The target is a DUF427 domain-containing protein. The site of interest combines strands and loops rich in aromatic side chains, and the binder is a 123-residue nanobody.

Target sequence: MKAIWNDVVIAESNDTVEVEGNHYFPFDSIKQEYFKKTDLTTFCGWKGMANYYSVNVNGKINKDCAWYYAKPNDAASKIKGMVAFWNGIKIK

Starting nanobody sequence: QVQLVETGGGLVQPGGSLRLSCTASGFTSDNYIDNWVRQAPGKGLEWLSGINSDGSRTYYVDSVKGRFTISRDNAKNTLYLQMNSLQPDDTAVYFCAREVYDEGHTAKAEHYWGQGTQVTVSS

In silico complex, binder last:
Amino acid sequence: MKAIWNDVVIAESNDTVEVEGNHYFPFDSIKQEYFKKTDLTTFCGWKGMANYYSVNVNGKINKDCAWYYAKPNDAASKIKGMVAFWNGIKIK
Amino acid sequence: QVQLVETGGGLVQPGGSLRLSCTASGFTSDNYIDNWVRQAPGKGLEWLSGINSDGSRTYYVDSVKGRFTISRDNAKNTLYLQMNSLQPDDTAVYFCAREVYDEGHTAKAEHYWGQGTQVTVSS
């Protein structure tokens, strides 16, 4: 499975986990040079607090387009540190 | 127009049981998770349990597993929390909350809250 922004593969893995229709990529499968942590947080009751990345590929920035749970609640422990995408990131 | 109303709180002795109810009205989305959250005196909010809209998945914080059971009856638009083996440190205001999601971004929801119901566990 691949995540794509600005025609570049920014994550690729056969070990994604699907939760609530979102595909979570292992952290070691992302191309970290394109990712920058932001200060956005959001909250989901059963998963916990999400932290975000923006993605920059060749100067095209997608702000807050990726999230992860650094310290998920126990019910969501299987996606700890894994990265999911929204906001126009293509998943193939 | 949307509303969540909790009932079933009260005073109970240690070891006792209560069943909380939360009736939902005015909501139009089926893409949500319902939750029970409590706030003890002088403390922050503590998430306890969640259930998805068709009731097929339930979630618990470890500290209440085996004592608390979340359920729902969609014919009545009602969420329940069965609380057994109650102890004084379960004393709190209990809230039901609905998290309504957009498709594709399940890390962010609109949050809706009831007014809360008091549970007091005292000998």

Residues are numbered sequentially along each chain, not by an antibody scheme. All structures and outcomes here are computed predictions, and none has been checked by experiment.

In the starting model, the binder's CDR3 loop makes most of the contacts, reaching target E20, N22, T42, C44, G45, K47, Y52, W67 and W86. Binder framework residue W47 and CDR2 residue Y59 rest against target W46.

The first variant combines H105Q and A107T in CDR3. Binder H105 hydrogen-bonds to target Y52 and lies against Y52, W67 and W86, while binder A107 touches target W67 and makes a backbone hydrogen bond to T42. The modelled interaction gets much weaker. No reliable binding pose emerges, and the effects of the two substitutions cannot be separated.

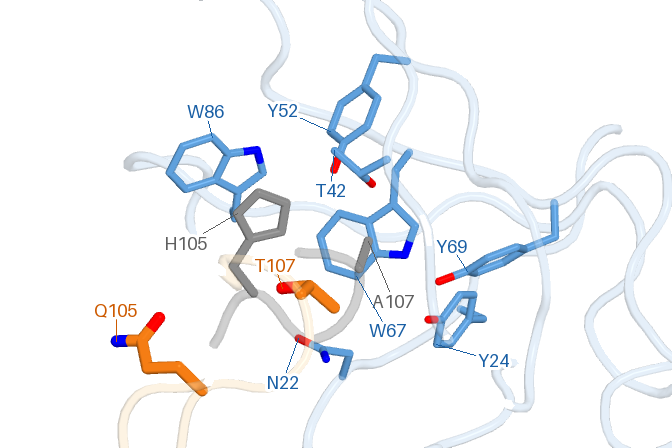
H105Q and A107T near target T42, Y52, W67 and W86, with old side chains gray, new ones orange and target residues blue. The close-ups each come from a single predicted structure, whose polar contacts are dashed; some don't hold up in repeat predictions, and the text doesn't count them.

The next variant pairs E99W with H105A. In CDR3, E99 contacts target C44 and hydrogen-bonds to the G45 backbone, and H105 sits among the target's aromatic rings. This is a far poorer predicted binder, with no dependable placement on the target. Added bulk at 99, lost contacts at 105, or both could be responsible.

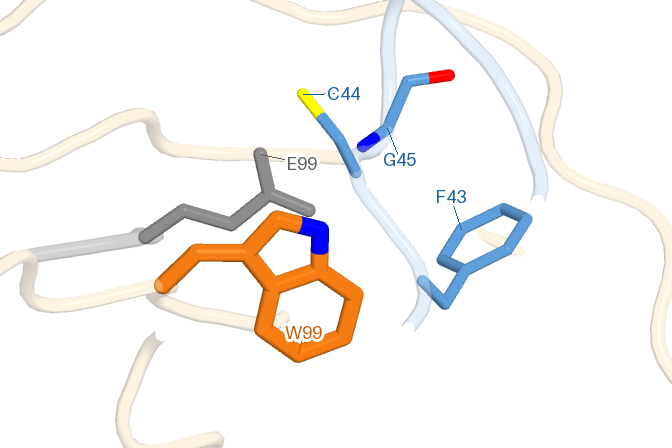
E99W beside target F43, C44 and G45.

Y101R and H105N replace a CDR3 tyrosine that only grazes target C44 and the histidine bonded to target Y52. The modelled interface improves, making this the best design so far. R101 forms a salt bridge with target E20, despite lying near the positive K47. N105 preserves the bond to target Y52 and the packing against W67 and W86, and binder T106 gains a hydrogen bond to target K47. The new charge pair plausibly helps, although neither substitution is tested alone.

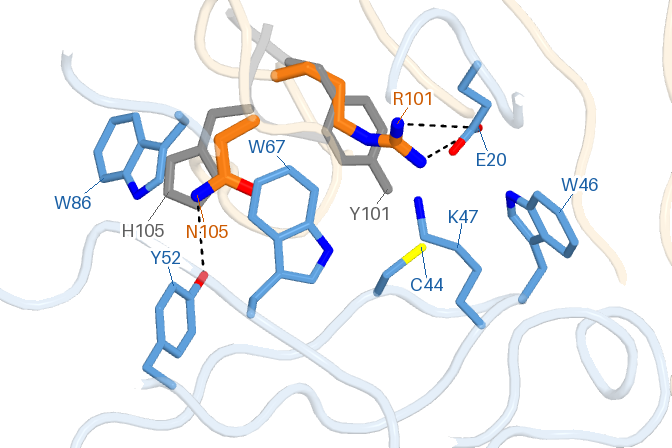
Y101R and H105N with target E20, K47, Y52, W67 and W86.

With both changes carried forward, A107G removes the methyl group that meets target W67. The modelled interface deteriorates sharply, and the pose becomes uncertain. Glycine can still make backbone hydrogen bonds, so lost packing or greater loop flexibility is the likelier cause.

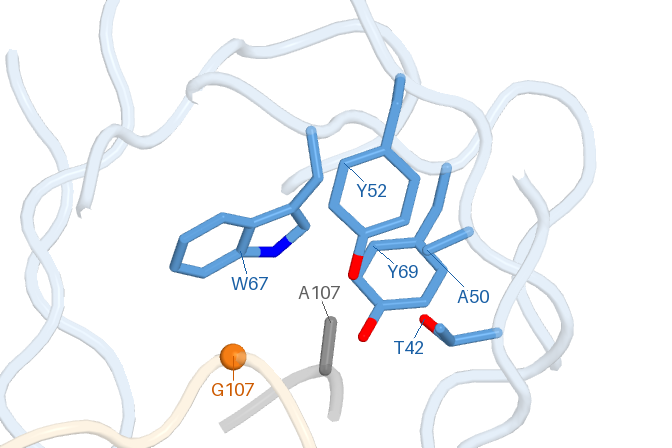
A107G, overlaid on the earlier design's pose, near target T42, Y52 and W67.

T106R and K108F come next, both in CDR3. T106 hydrogen-bonds to target E20, N22 and K47, while K108 lies against target T42 and W86. Predicted binding is much weaker, and the nanobody has no well-defined pose. Arginine may be too long for the threonine's polar network, though the phenylalanine could also contribute.

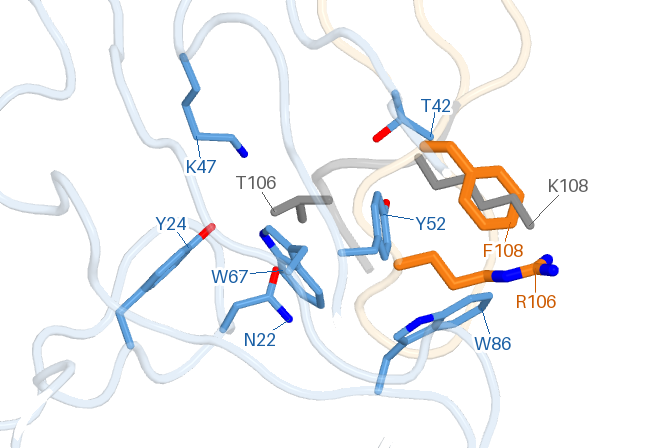
T106R and K108F, overlaid on the earlier design's pose, with target N22, T42, K47 and W86.

T106H alone changes the same hydrogen-bonding threonine. The result is a much poorer predicted binder. H106 contacts target E20 and bonds to its backbone, but the bonds to N22 and K47 disappear, including those from the binder's main chain. The larger ring probably keeps this stretch of loop from seating closely.

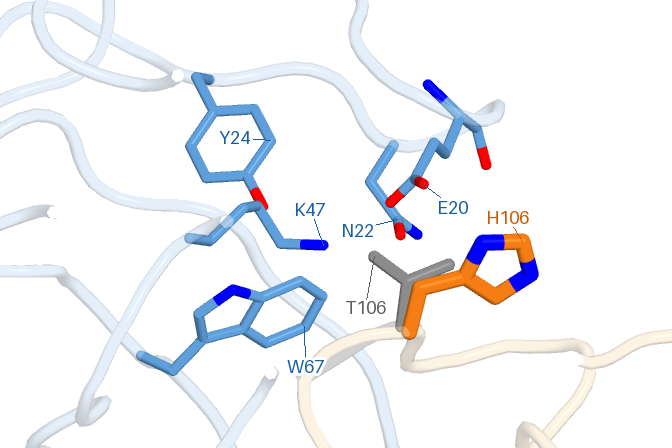
T106H among target E20, N22 and K47.

Another variant joins Y59I in CDR2 with N105W in CDR3. Y59 rests on target W46, and N105 bonds to target Y52 beside W67 and W86. The modelled interaction weakens greatly, leaving no trustworthy pose. Tryptophan may overcrowd a space already lined with rings, but the loss of Y59 may matter too.

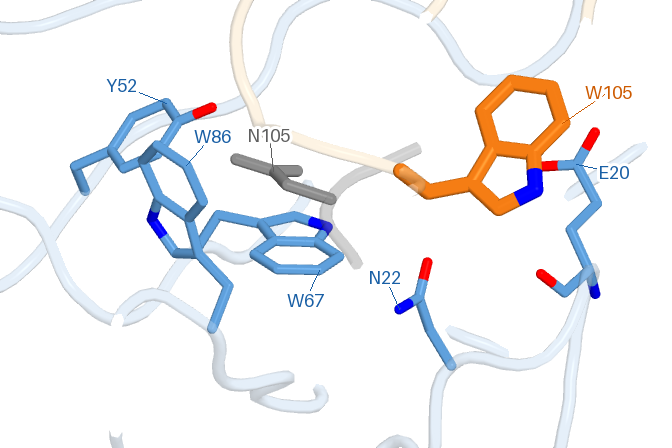
N105W, overlaid on the earlier design's pose, near target Y52, W67 and W86.

H111L alters a CDR3 histidine that, in the best design so far, leans on target F43 and hydrogen-bonds to its backbone. The modelled interface deteriorates markedly. L111 makes no persistent target contact, suggesting that hydrophobicity alone cannot replace a flat, hydrogen-bonding ring.

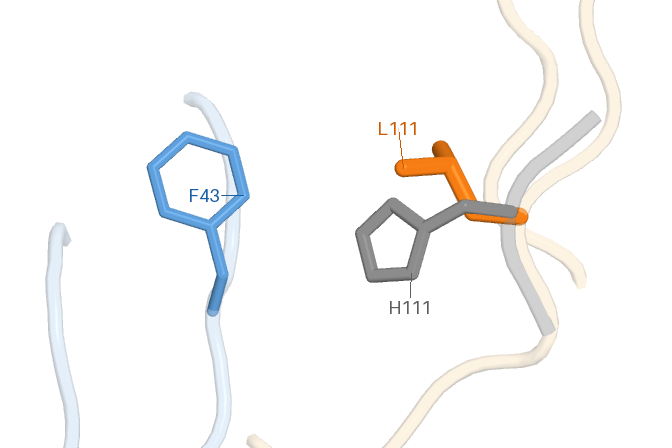
H111L beside target F43.

D102T and H111N replace a CDR3 aspartate that just brushes target W86 and the histidine at target F43. This variant is a poorer predicted binder. T102 now packs against W86, but N111 has no lasting contact with the target. The loss at F43 probably outweighs any gain at W86.

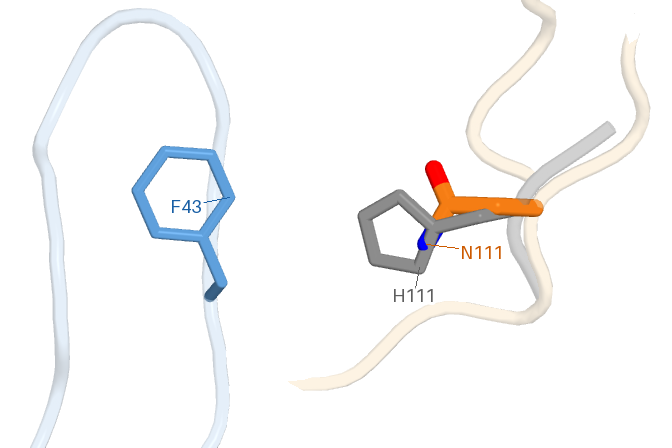
H111N beside target F43.

In CDR1, I33V shortens a side chain that makes only glancing contact with target E20 and W46. The modelled interaction is essentially unchanged, and the substitution is not retained. Valine skims the same residues, consistent with a peripheral position.

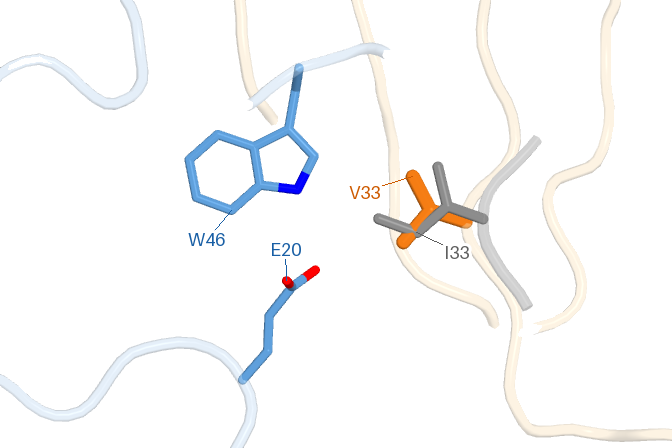
I33V near target E20 and W46.

E99K and N105G reverse the charge next to target C44 and G45 and remove the side chain bonded to target Y52. The modelled interaction becomes far weaker. No convincing pose remains, and either change could plausibly cost a hydrogen bond that positions CDR3.

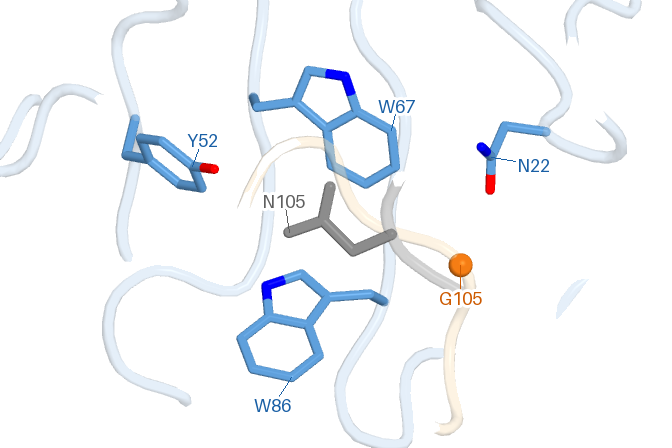
N105G with target N22, Y52, W67 and W86.

D102W puts a large aromatic side chain in place of the aspartate that scarcely reaches target W86. The modelled interaction gets stronger, and D102W joins R101 and N105 in the best design so far. W102 packs against W86, whose broad, largely nonpolar ring likely suits another tryptophan better than a short, charged side chain.

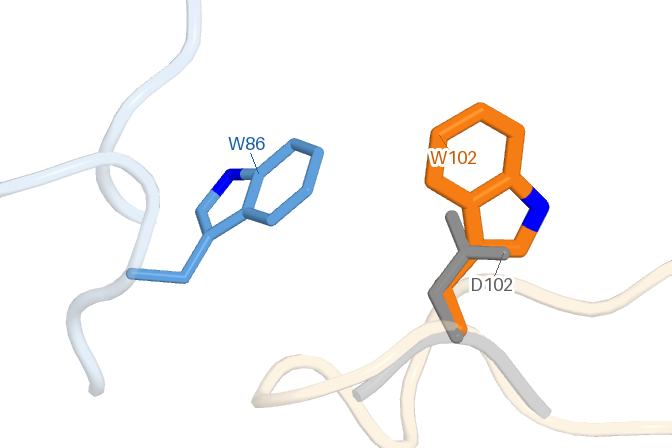
D102W beside target W86.

On this background, Y59I appears alone, replacing the tyrosine against target W46. The modelled interface deteriorates. Isoleucine still contacts W46, so the contacts alone do not explain the decline; a flat ring may simply match the tryptophan better.

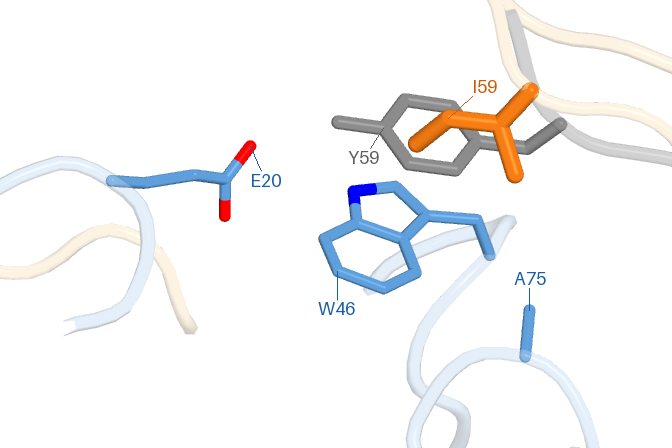
Y59I near target E20, W46 and A75.

E99N and A107F change the glutamate bonded to the target G45 backbone and the alanine lying against target W67. The variant is a far poorer predicted binder and cannot be placed reliably. Phenylalanine may not fit where alanine does, although the shorter, neutral residue at 99 could share the blame.

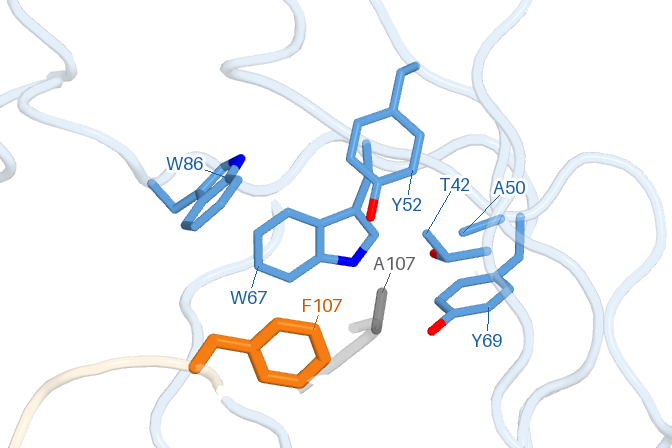
A107F, overlaid on the earlier design's pose, near target T42, Y52, W67 and Y69.

R101H and H111F replace the arginine paired with target E20 and the histidine at target F43. Predicted binding stays about level, and neither is carried forward. H101 has only marginal contact with E20, though binder T106 picks up a hydrogen bond to it. F111 keeps the packing against F43 without the backbone bond. A ring may therefore suffice at 111 and the salt bridge may be dispensable, but opposing effects could also be cancelling.

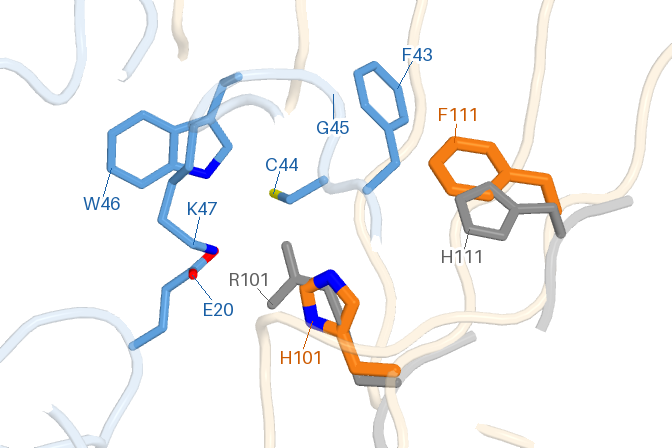
R101H and H111F with target E20, F43, C44 and K47.

H111V exchanges the ring against target F43 for a small branched side chain. The modelled interaction gets weaker. Like leucine and asparagine, valine holds no stable contact with the target, which supports the inference that this position needs a ring.

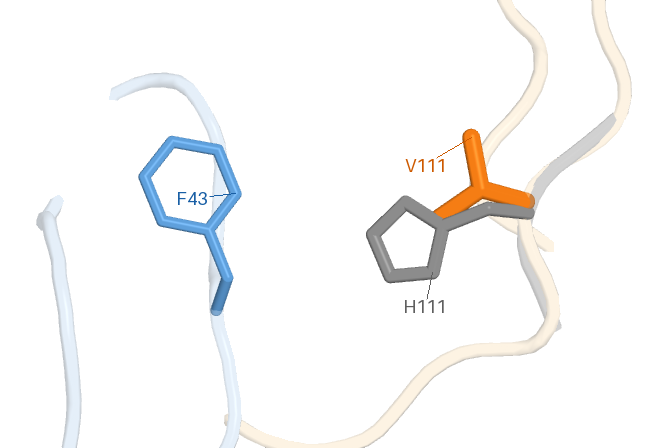
H111V beside target F43.

K108G removes the long, positive side chain lying against target T42 and W86. The modelled interface improves greatly, and the substitution is kept. G108 itself only grazes target T42 and Y52, but binder W102 now reaches T42 as well as W86. Removing the lysine may make room for the tryptophan, or glycine may allow a more favorable loop conformation.

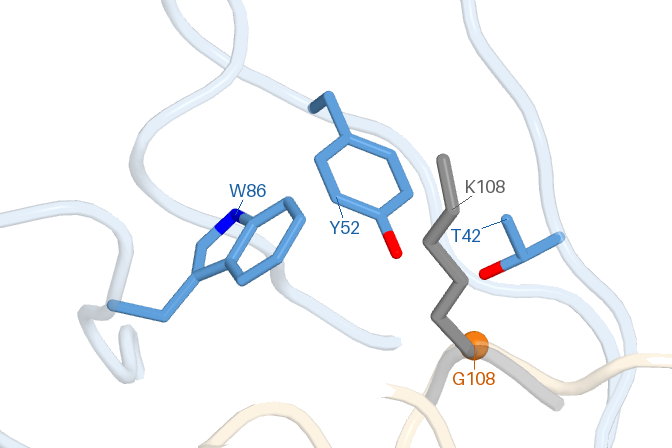
K108G near target T42, Y52 and W86.

The best design overall carries Y101R, D102W, H105N and K108G, all in CDR3. It is a far better predicted binder than the starting nanobody, and its interface is modelled with confidence.

Final nanobody sequence: QVQLVETGGGLVQPGGSLRLSCTASGFTSDNYIDNWVRQAPGKGLEWLSGINSDGSRTYYVDSVKGRFTISRDNAKNTLYLQMNSLQPDDTAVYFCAREVRWEGNTAGAEHYWGQGTQVTVSS

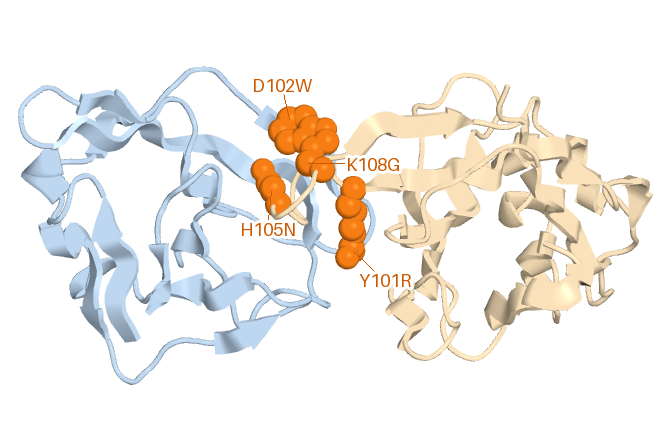
The final complex, with the target pale blue, the binder pale orange and side chains that differ from the start as orange spheres.

Against this target, the predictions favor a compact CDR3 segment that hydrogen-bonds to the strands, flanked by rings that meet the target's aromatic residues. Binder G104 and T106 bond to target N22, with T106 also engaging K47. A small polar asparagine at 105 bonds to target Y52 beside W67 and W86, and alanine at 107 meets target T42 and W67. Tryptophan at 102 covers target W86 and, with glycine at 108, also T42. Arginine at 101 complements target E20, though it may be replaceable.

Around this core, the predictions favor keeping binder W47 and Y59 against target W46, a ring such as histidine at 111 against target F43, and E99 at target C44 and G45. The evidence is less direct for W47, which is never varied, and E99, which is never varied alone. The changes to avoid are bulky residues at 106, glycine at 107, isoleucine at 59 and non-aromatic residues at 111. Paired substitutions also caution against enlarging 107 or making 105 very small or very large.